# Side-chain swaps in an antibody Fv against a BetR domain protein

The target was a BetR domain protein from Negativicutes.

Target sequence: MFNKHKFKASIIAAGMNMEDVANFLGLNTSTLYRKINGSSDFTRIEIKKIQDLLNLDMCKIGEIFFT

Starting Fv, numbered sequentially along each chain: VH: EVQLVESGGGLVQPGGSLRLSCAASGFTLSKYWMNWVRQAPGKGLEWVGEIRKNTPPGTTHYAESVKGRFTISRDDSKNSLYLQMNSLKTEDTAVYYCARYGYVETDDGYYRSGFDPWGQGTTVTVSS VL: DIVMTQTPLSLSVTPGQPASISCKSSQSLYDEFLGYYLNWVLQKPGQSPQRLIYEGSNRASGVPDRFSGSGSGTDFTLKISRVEAEDVGVYYCMQSYSRRTFGQGTKLEIK

Co-folded model of the target and the binder:
């Protein structure tokens, strides 16, 4: 279960915008918004990239992606 | 109390170098997005650059006016931020502030809350 | 680079009267997921800058409720409902969407 509120908080704490996140994932912003809104899933590779980009520990990854 | 204190300002000739320091107390500096902002005499605020807390640690960005001449770094063991200024020009004359990019913690995590705190500033004068 | 344009650049106000400062950005500072990237900063005479308003409309701790921020997209407004002598200073808007850019500043004076 994706927790978009905790994802939002992590992006804000990292001082980024959606273009930064999309570019790092190799996505356009519309694709990123569809994943956030639940129209498609984040891949395992994308979750790993998000972990690296936002400097998240495994507890945070679990809270965001696997609740 | 959360505080930032700049030091290292002074008079330097054009083409010279100077290193500014910003000592943080009351918080762990490396966990925040830290910034340098300057103000030329009688002028407005101008962003100089930033160092991010994200991965890789120490990712930096600079204003075009200083890119290639200025370098931001931090020393976690001293809880301090630095601005190395090389190839200084008379237009670099300003008060230099360090500022923490703040955020407000809520149930959903963090919201951006602008620059807080600001240091008192340190004056750099670049003159023949 | 995102350009921030403030109007007016100077404002002279009778104590007790309202004041309004406009800030216009060259691109949207609103994200439907992440919110507003607009801040207001006050620099009182002889002092370091201080945080006033964050995320478009949220007052920083210790800021009186006579200060309010509003706006959407590219157009933002700072209002002071009743100007007091302690409000004298230079007001800057600042975007935090991509890098950081300040407006030119608006000098508020008492007449």
């Amino acid at each position: 279960m994706f927790n978009k509120h905790k994802f939002k908080a992590s992006i804000i704490a990292a001082g980024m915008n959606m273009e930064d996140v999309a570019n790092f994932l190799g996505l356009n912003t519309s694709t990123l918004y569809r994943k956030i809104n639940g129209s498609s899933d984040f891949t395992r590779i994308e979750i790993k990239k998000i972990q690296d980009l936002l400097n998240l520990d495994m507890c945070k990854i679990g809270e965001i992606f696997f609740t | 109390e959360v505080q930032l204190v700049e030091s290292g300002g002074g008079l330097v000739q054009p083409g010279g170098s100077l290193r500014l320091s910003c000592a943080a107390s009351g918080f762990t500096l490396s966990k925040y997005w830290m910034n340098w902002v300057r103000q030329a005499p009688g002028k407005g605020l101008e962003w100089v650059g930033e160092i991010r807390k994200n991965t890789p640690p120490g990712t930096t960005h600079y204003a075009e006016s200083v890119k290639g001449r200025f370098t931001i770094s931090r020393d976690d063991s001293k809880n301090s931020l630095y601005l190395q200024m090389n190839s200084l020009k008379t237009e670099d004359t300003a008060v230099y502030y360090c500022a923490r990019y703040g955020y407000v913690e809520t149930d959903d995590g963090y919201y951006r809350s602008g620059f807080d705190p600001w240091g008192q500033g340190t004056t750099v004068t670049v003159s023949s | 680079d995102i350009v921030m344009t403030q109007t007016p650049l100077s404002l002279s106000v009778t104590p007790g009267q309202p004041a309004s400062i406009s800030c216009k950005s060259s691109q949207s500072l609103y994200d439907e997921f992440l919110g507003y990237y607009l801040n207001w900063v006050l620099q009182k005479p002889g002092q370091s800058p201080q945080r006033l308003i964050y995320e478009g409309s949220n007052r920083a701790s210790g800021v009186p409720d006579r200060f309010s921020g509003s706006g959407s997209g590219t157009d933002f407004t700072l209002k002071i409902s009743r100007v007091e002598a302690e409000d004298v200073g230079v007001y800057y808007c600042m975007q935090s969407y991509s890098r950081r850019t300040f407006g030119q500043g608006t000098k508020l004076e008492i007449k």

All structures and effects on binding here were computational predictions rather than measurements.

## Round 1

The starting Fv, the first template, received heavy-chain R52K + Y110W and light-chain L34N + Y97Q. Heavy-chain Arg52 and Tyr110 only grazed the target. Light-chain Leu34 nestled among target Lys8, Ile11, Asn17 and Met18, and light-chain Tyr97 lay against target Asn17.

Predicted association was strongly disfavored relative to the template. No reliable pose emerged. Putting a polar amide into the largely hydrophobic site of Leu34 was one plausible cause.

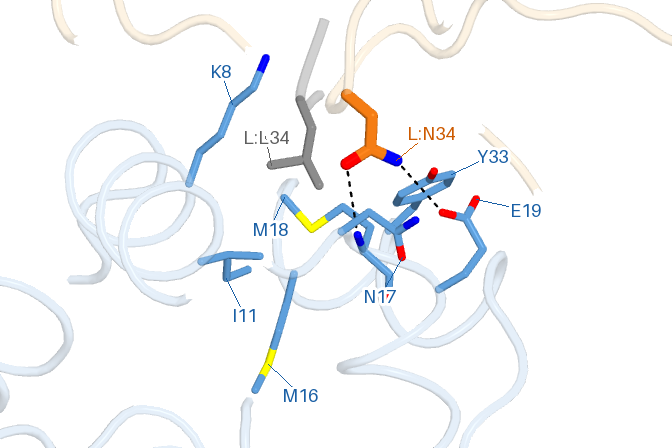
Light-chain L34N near target Lys8, Ile11 and Met18, with the old side chain gray, the new one orange and target residues blue. Dashes in these pictures mark polar contacts in a single prediction; the description keeps to bonds found in a majority of the models.

## Round 2

The swaps were heavy-chain T55L + Y110T + Y111H and light-chain S98R. Heavy-chain Thr55 had no lasting contact, while Tyr110 and Tyr111 brushed target Ile12. Light-chain Ser98 skimmed target Asn17.

The variant showed better predicted binding and became the template. Heavy-chain Leu55 reached target Met16 and Leu53, heavy-chain Thr110 settled on target Ala9 and Ile12, and heavy-chain Lys53 hydrogen-bonded to the target's Ala13 backbone. The other two new residues stayed marginal. Added nonpolar packing probably helped, though no swap was tested alone.

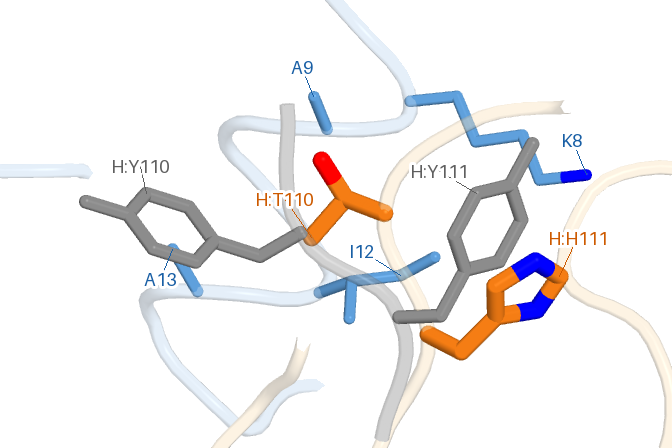
Heavy-chain Y110T + Y111H beside target Ala9 and Ile12.

## Round 3

Heavy-chain N54I was paired with light-chain Y97S. The asparagine had grazed target Ala14 and Met16, and the tyrosine had rested on target Asn17.

With these swaps, the modelled complex weakened. Heavy-chain Ile54 packed against target Ala14 and Met16, but its neighbor Leu55 lost Met16. Light-chain Ser97 kept a backbone hydrogen bond to target Asn17 without the ring's packing. The losses apparently outweighed the gain.

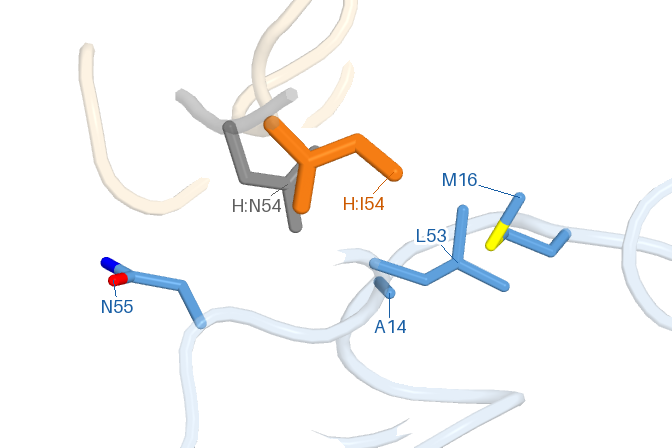
Heavy-chain N54I beside target Ala14 and Met16.

## Round 4

Light-chain F33L + Y97R removed two rings. Phe33 had contacted target Lys4, Phe7, Lys8, Met18 and Ile36, while Tyr97 had covered target Asn17.

Compared with the template, the pair was predicted to reduce affinity. Light-chain Leu33 gained target Tyr33 but lost Phe7 and a backbone hydrogen bond to Lys8. Light-chain Arg97 traded its packing for a salt bridge with target Glu19, which seemingly could not offset the lost aromatic surface.

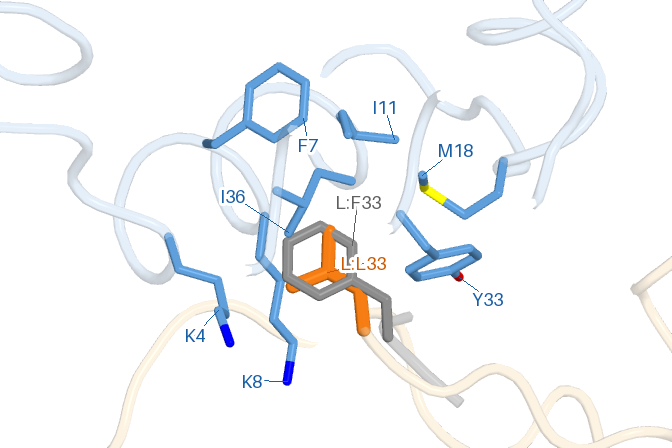
Light-chain F33L among target Lys4, Phe7, Met18 and Ile36.

## Round 5

Heavy-chain W33M + L55R replaced a tryptophan lying on target Ala14 and Gly15 and a leucine lying on target Met16 and Leu53.

The variant was expected to be about as able to bind as the template, which was kept. The pose shifted: heavy-chain Arg55 formed a salt bridge with target Asp52, though near the like-charged Lys48, while heavy-chain Met33 retained only target Gly15. Heavy-chain Thr110 lost its packing. Gains and losses may have cancelled.

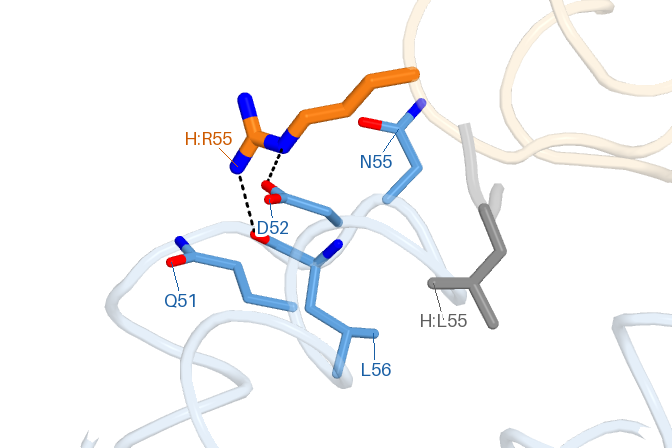
Heavy-chain L55R near target Asp52 and Leu56, with the old binder laid onto the new pose.

## Round 6

Heavy-chain K53N + D107G came next. Lys53 had hydrogen-bonded to the target's Ala13 backbone, and Asp107 had no stable partner on the target.

This Fv was predicted to bind more tightly and became the template. Heavy-chain Asn53 merely brushed target Ala14 and heavy-chain Gly107 stayed clear, although heavy-chain Trp33 gained contact with target Met16. The swapped residues' own contacts did not explain the improvement.

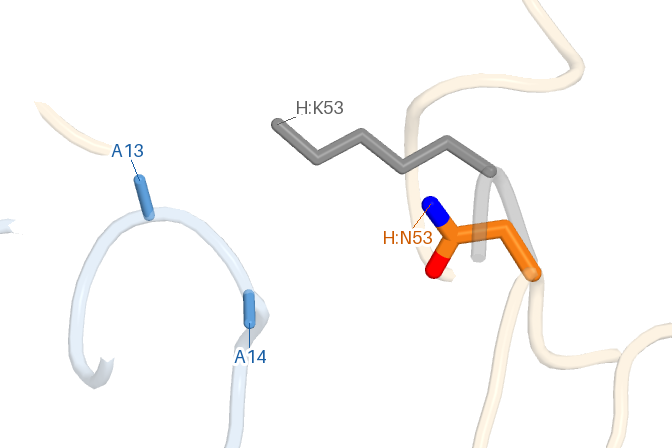
Heavy-chain K53N beside target Ala13 and Ala14.

## Round 7

Heavy-chain N54G + R112K changed an asparagine that now hydrogen-bonded to the target's Ala14 backbone and touched Met16, plus an arginine resting on target Ile12.

For this binder, computed association was heavily disfavored relative to the template. Neither new residue kept those contacts. Heavy-chain Trp33 also lost its hydrogen bond to target Ala14, and heavy-chain Leu55 left target Met16 and Asp20. Glycine may have loosened a loop that the asparagine had anchored.

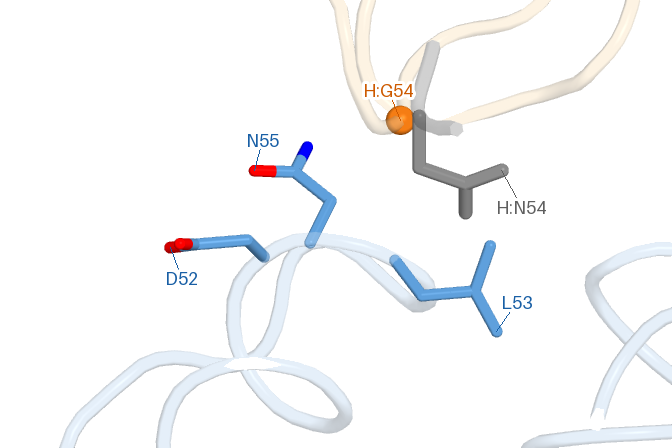
Heavy-chain N54G near target Asp52, Leu53 and Asn55, with the old binder laid onto the new pose.

## Round 8

Heavy-chain N54V + Y103F altered the same hydrogen-bonding asparagine and a tyrosine lying on target Ala13.

The variant showed poorer predicted binding. Heavy-chain Phe103 preserved the ring contact, but Val54 met target Ala14 without a hydrogen bond, and heavy-chain Trp33 and Leu55 both lost target Met16. The missing amide seemed the likelier cause.

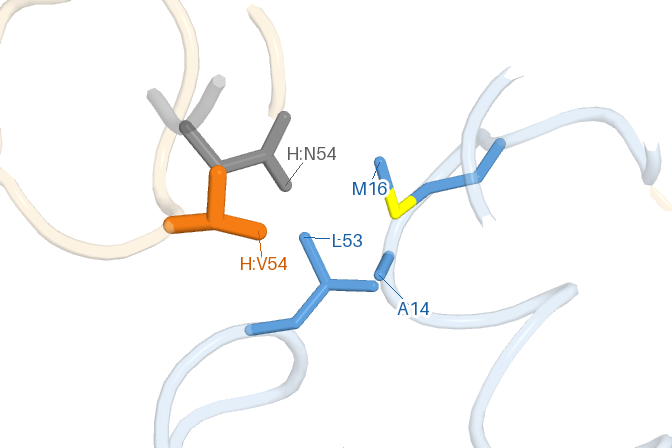
Heavy-chain N54V near target Ala14, Met16 and Leu53.

## Round 9

Heavy-chain Y101L + R112L replaced residues that sat against target Gly15 and Ile12, respectively.

Owing to this pair, the modelled complex strengthened, and both swaps entered the template. Heavy-chain Leu101 hardly reached the target, while Leu112 stayed on target Ile12. Heavy-chain Tyr103 joined it there, and heavy-chain Leu55 gained target Phe24. Leucine plausibly suited the hydrophobic Ile12 better than a charged residue did, but either swap could have contributed.

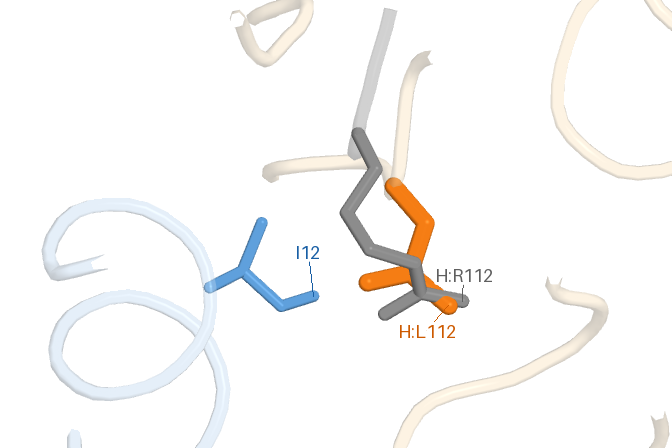
Heavy-chain R112L beside target Ile12.

## Round 10

The swaps were heavy-chain L55H + Y103M. Leu55 had sat among target Met16, Asp20, Phe24 and Leu53, and Tyr103 had covered target Ile12 and Ala13.

Together they were predicted to reduce affinity sharply compared with the template. Heavy-chain His55 moved to target Ala14, Leu54 and Asn55, heavy-chain Met103 held no steady contact, and the hydrogen bonds to target Ala14 disappeared. Giving up both hydrophobic contacts probably accounted for the decline.

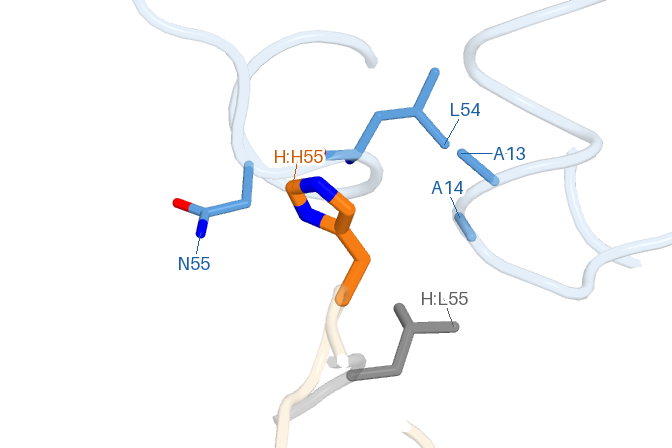
Heavy-chain L55H near target Ala14, Leu54 and Asn55, with the old binder laid onto the new pose.

## Round 11

Light-chain D31V + Y37N replaced an aspartate hydrogen-bonded to target Tyr33 and a tyrosine resting on target Asn17.

The swaps were expected to leave the Fv far less able to bind. It could not be placed with confidence. Valine's side chain cannot hydrogen-bond and asparagine lacks a broad ring, so either loss may have mattered.

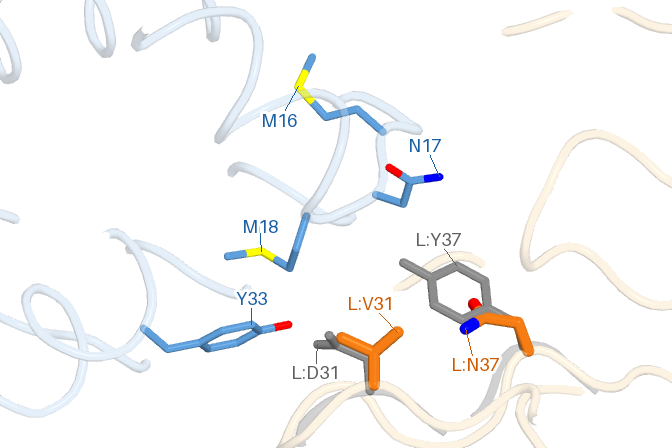
Light-chain D31V + Y37N near target Asn17 and Tyr33, with the variant laid onto the template's pose.

## Round 12

Heavy-chain N53R + L55T accompanied light-chain R98S + R99G. Heavy-chain Asn53 had grazed target Ala14, and heavy-chain Leu55 had filled the patch around target Met16. Light-chain Arg98 by now formed a salt bridge with target Glu19, while its neighbor Arg99 had no lasting contact.

This Fv was predicted to bind much more loosely. No dependable pose was found, but shrinking the leucine and removing the salt bridge were both plausible causes.

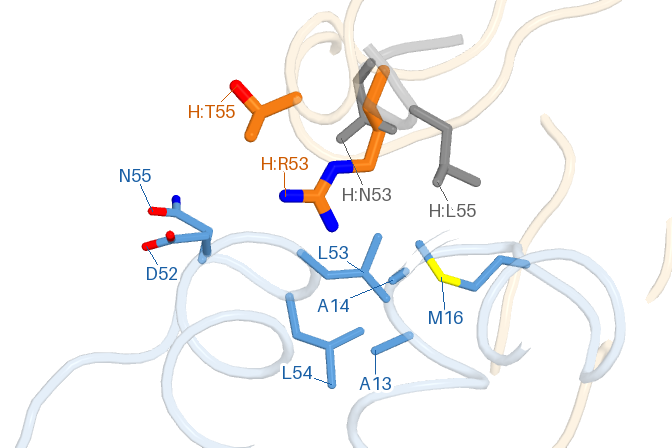
Heavy-chain N53R + L55T near target Ala14, Met16 and Leu53, with the variant laid onto the template's pose.

## Round 13

Heavy-chain L55P + L112P exchanged the leucines on the target's Met16 patch and Ile12, respectively.

Predicted association was strongly disfavored relative to the template. Heavy-chain Pro112 still touched target Ile12, but heavy-chain Pro55 disengaged and its neighbor Asn54 lost the hydrogen bond to target Ala14. Proline's short reach and constrained backbone probably disturbed that loop.

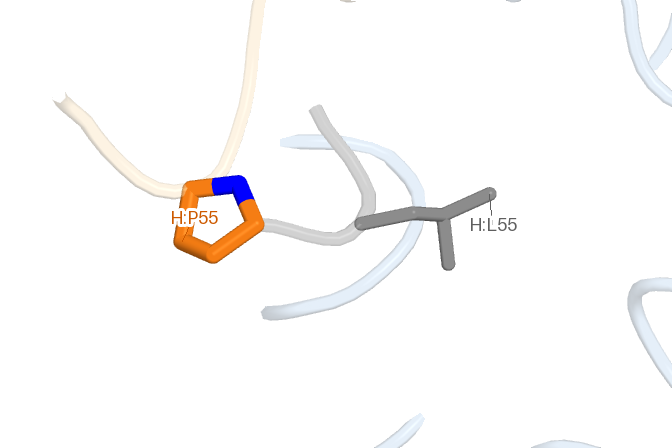
Heavy-chain L55P, with the old binder laid onto the new pose and no target residue close enough to draw.

## Round 14

Heavy-chain W33F + H111W followed. Trp33 had hydrogen-bonded to the target's Ala14 backbone and covered Gly15 and Met16, while heavy-chain His111 had skimmed target Ile12.

The variant showed far poorer computed binding. Heavy-chain Phe33 lay on target Ala14 and Gly15 without the hydrogen bond or the Met16 contact, and heavy-chain Trp111 reached target Lys8. Losing the indole may have hurt, although methionine had been tolerated there in round 5's shifted pose, so the added bulk at 111 could share the blame.

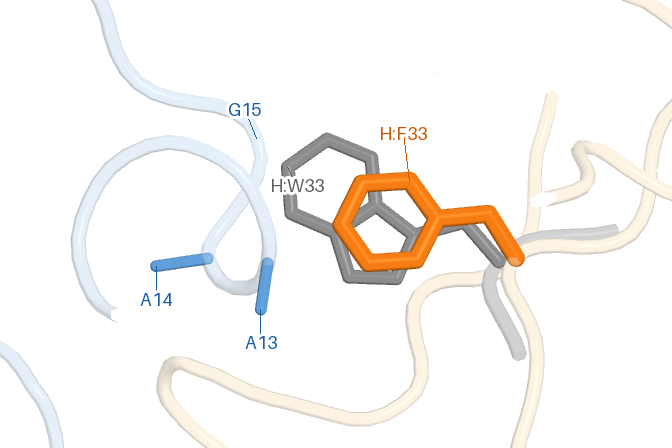
Heavy-chain W33F near target Ala14 and Gly15, with the old binder laid onto the new pose.

## Round 15

Heavy-chain D108G + T110V joined light-chain Y97R + R98S. Heavy-chain Asp108 had no steady contact, and Thr110 sat on target Ala9 and Ile12. Both light-chain residues engaged target Glu19, and the tyrosine also touched Asn17.

The modelled complex stayed about as strong as before, and the template was retained. Heavy-chain Val110 reproduced the packing of the similarly shaped threonine. Light-chain Arg97 took over the salt bridge to target Glu19, probably compensating for the arginine lost next door.

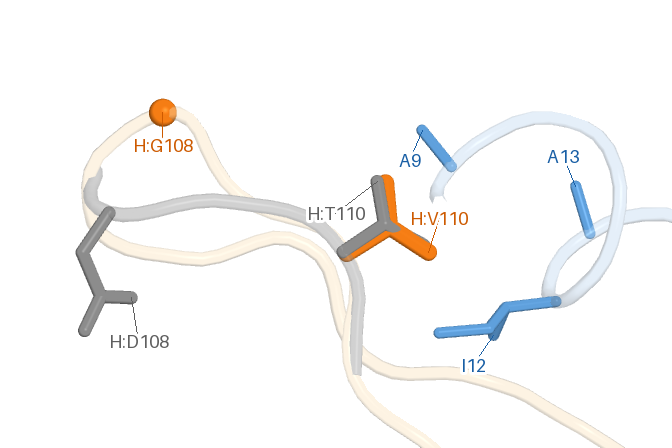
Heavy-chain D108G + T110V with target Ala9, Ile12 and Ala13.

## Round 16

Heavy-chain Y103N was combined with light-chain L34R. The tyrosine had covered target Ile12 and Ala13, and the leucine had nestled among target Lys8, Ile11, Ile12, Asn17 and Met18.

The pair was predicted to reduce affinity greatly compared with the template. No trustworthy pose remained. Both swaps put polar groups where nonpolar packing had been, and the arginine may also have been repelled by target Lys8.

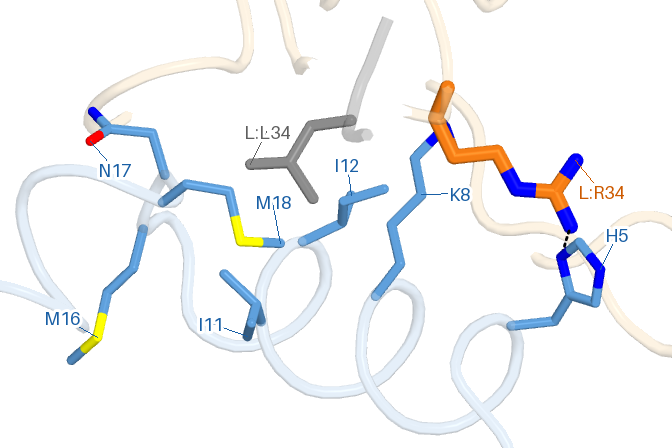
Light-chain L34R among target Lys8, Ile11, Ile12 and Met18.

## Round 17

Heavy-chain N54S + Y103K replaced the amide bonded to the target's Ala14 backbone and the ring over target Ile12 and Ala13.

The variant was expected to be much less able to bind. Neither new residue held a contact, and heavy-chain Trp33 lost its own hydrogen bond to target Ala14. Serine was probably too short, and lysine a poor substitute for a flat ring.

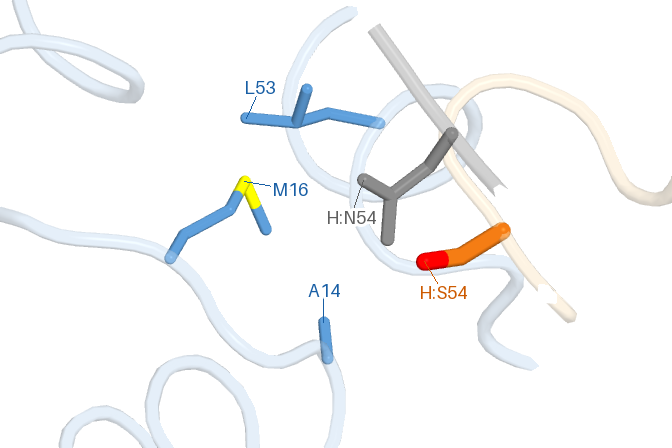
Heavy-chain N54S near target Ala14, Met16 and Leu53.

## Round 18

Heavy-chain L112R came with light-chain Y97R. The leucine had rested on target Ile12, while the tyrosine had lain against target Asn17 and hydrogen-bonded to Glu19.

This Fv was predicted to bind more loosely than the template. Heavy-chain Arg112 still touched target Ile12, but heavy-chain Tyr103 no longer did. Light-chain Arg97 again exchanged packing for a salt bridge with target Glu19. Since round 15 had tolerated Y97R, poorer packing around target Ile12 seemed a plausible cause, though it was not isolated.

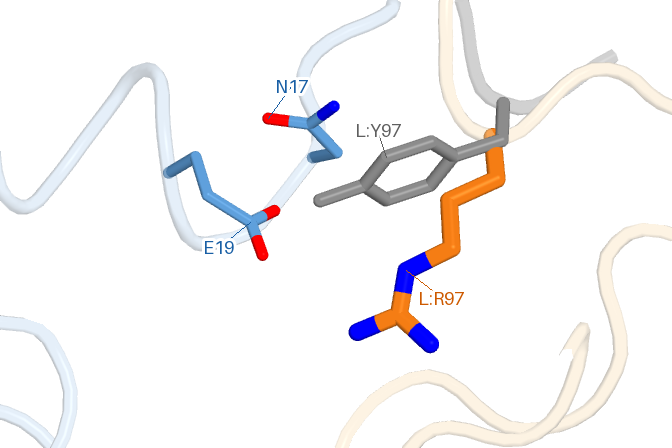
Light-chain Y97R beside target Asn17 and Glu19.

## The best design and what the predictions favored

The template from round 9 was the overall best, with a confidently modelled interface and far better predicted binding than the starting Fv. It carried heavy-chain K53N + T55L + Y101L + D107G + Y110T + Y111H + R112L and light-chain S98R.

Final sequence: VH: EVQLVESGGGLVQPGGSLRLSCAASGFTLSKYWMNWVRQAPGKGLEWVGEIRNNLPPGTTHYAESVKGRFTISRDDSKNSLYLQMNSLKTEDTAVYYCARLGYVETGDGTHLSGFDPWGQGTTVTVSS VL: DIVMTQTPLSLSVTPGQPASISCKSSQSLYDEFLGYYLNWVLQKPGQSPQRLIYEGSNRASGVPDRFSGSGSGTDFTLKISRVEAEDVGVYYCMQSYRRRTFGQGTKLEIK

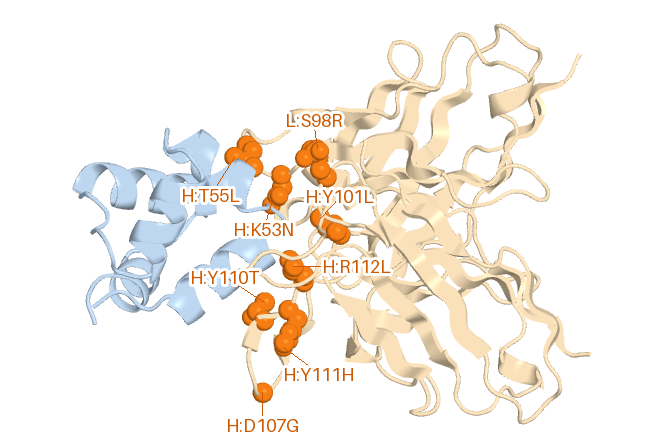
The whole final complex, with the target pale blue, the binder pale orange and side chains that differ from the start as orange spheres.

Because swaps always came in groups, preferences at single positions remained inferences. On the heavy chain, the predictions favored Leu55 against target Met16, Phe24 and Leu53, with heavy-chain Trp33 and Asn54 hydrogen-bonding to the target's Ala14 backbone. The helical face bearing target Ala9, Ile12 and Ala13 suited a ring at heavy-chain 103, a small branched residue at 110 and leucine at 112.

On the light chain, they favored hydrophobic Phe33 and Leu34 around target Phe7, Ile11 and Met18. Light-chain Asp31 supplied a hydrogen bond to target Tyr33, light-chain Tyr37 and Tyr97 covered target Asn17, and an arginine at light-chain 98, or alternatively 97, paired with target Glu19.

The predictions argued against polar or charged residues at light-chain 34, losing the rings at light-chain 33 or heavy-chain 103, replacing heavy-chain Asn54, and histidine, threonine or proline at heavy-chain 55. Variants that traded established packing for a salt bridge at best broke even.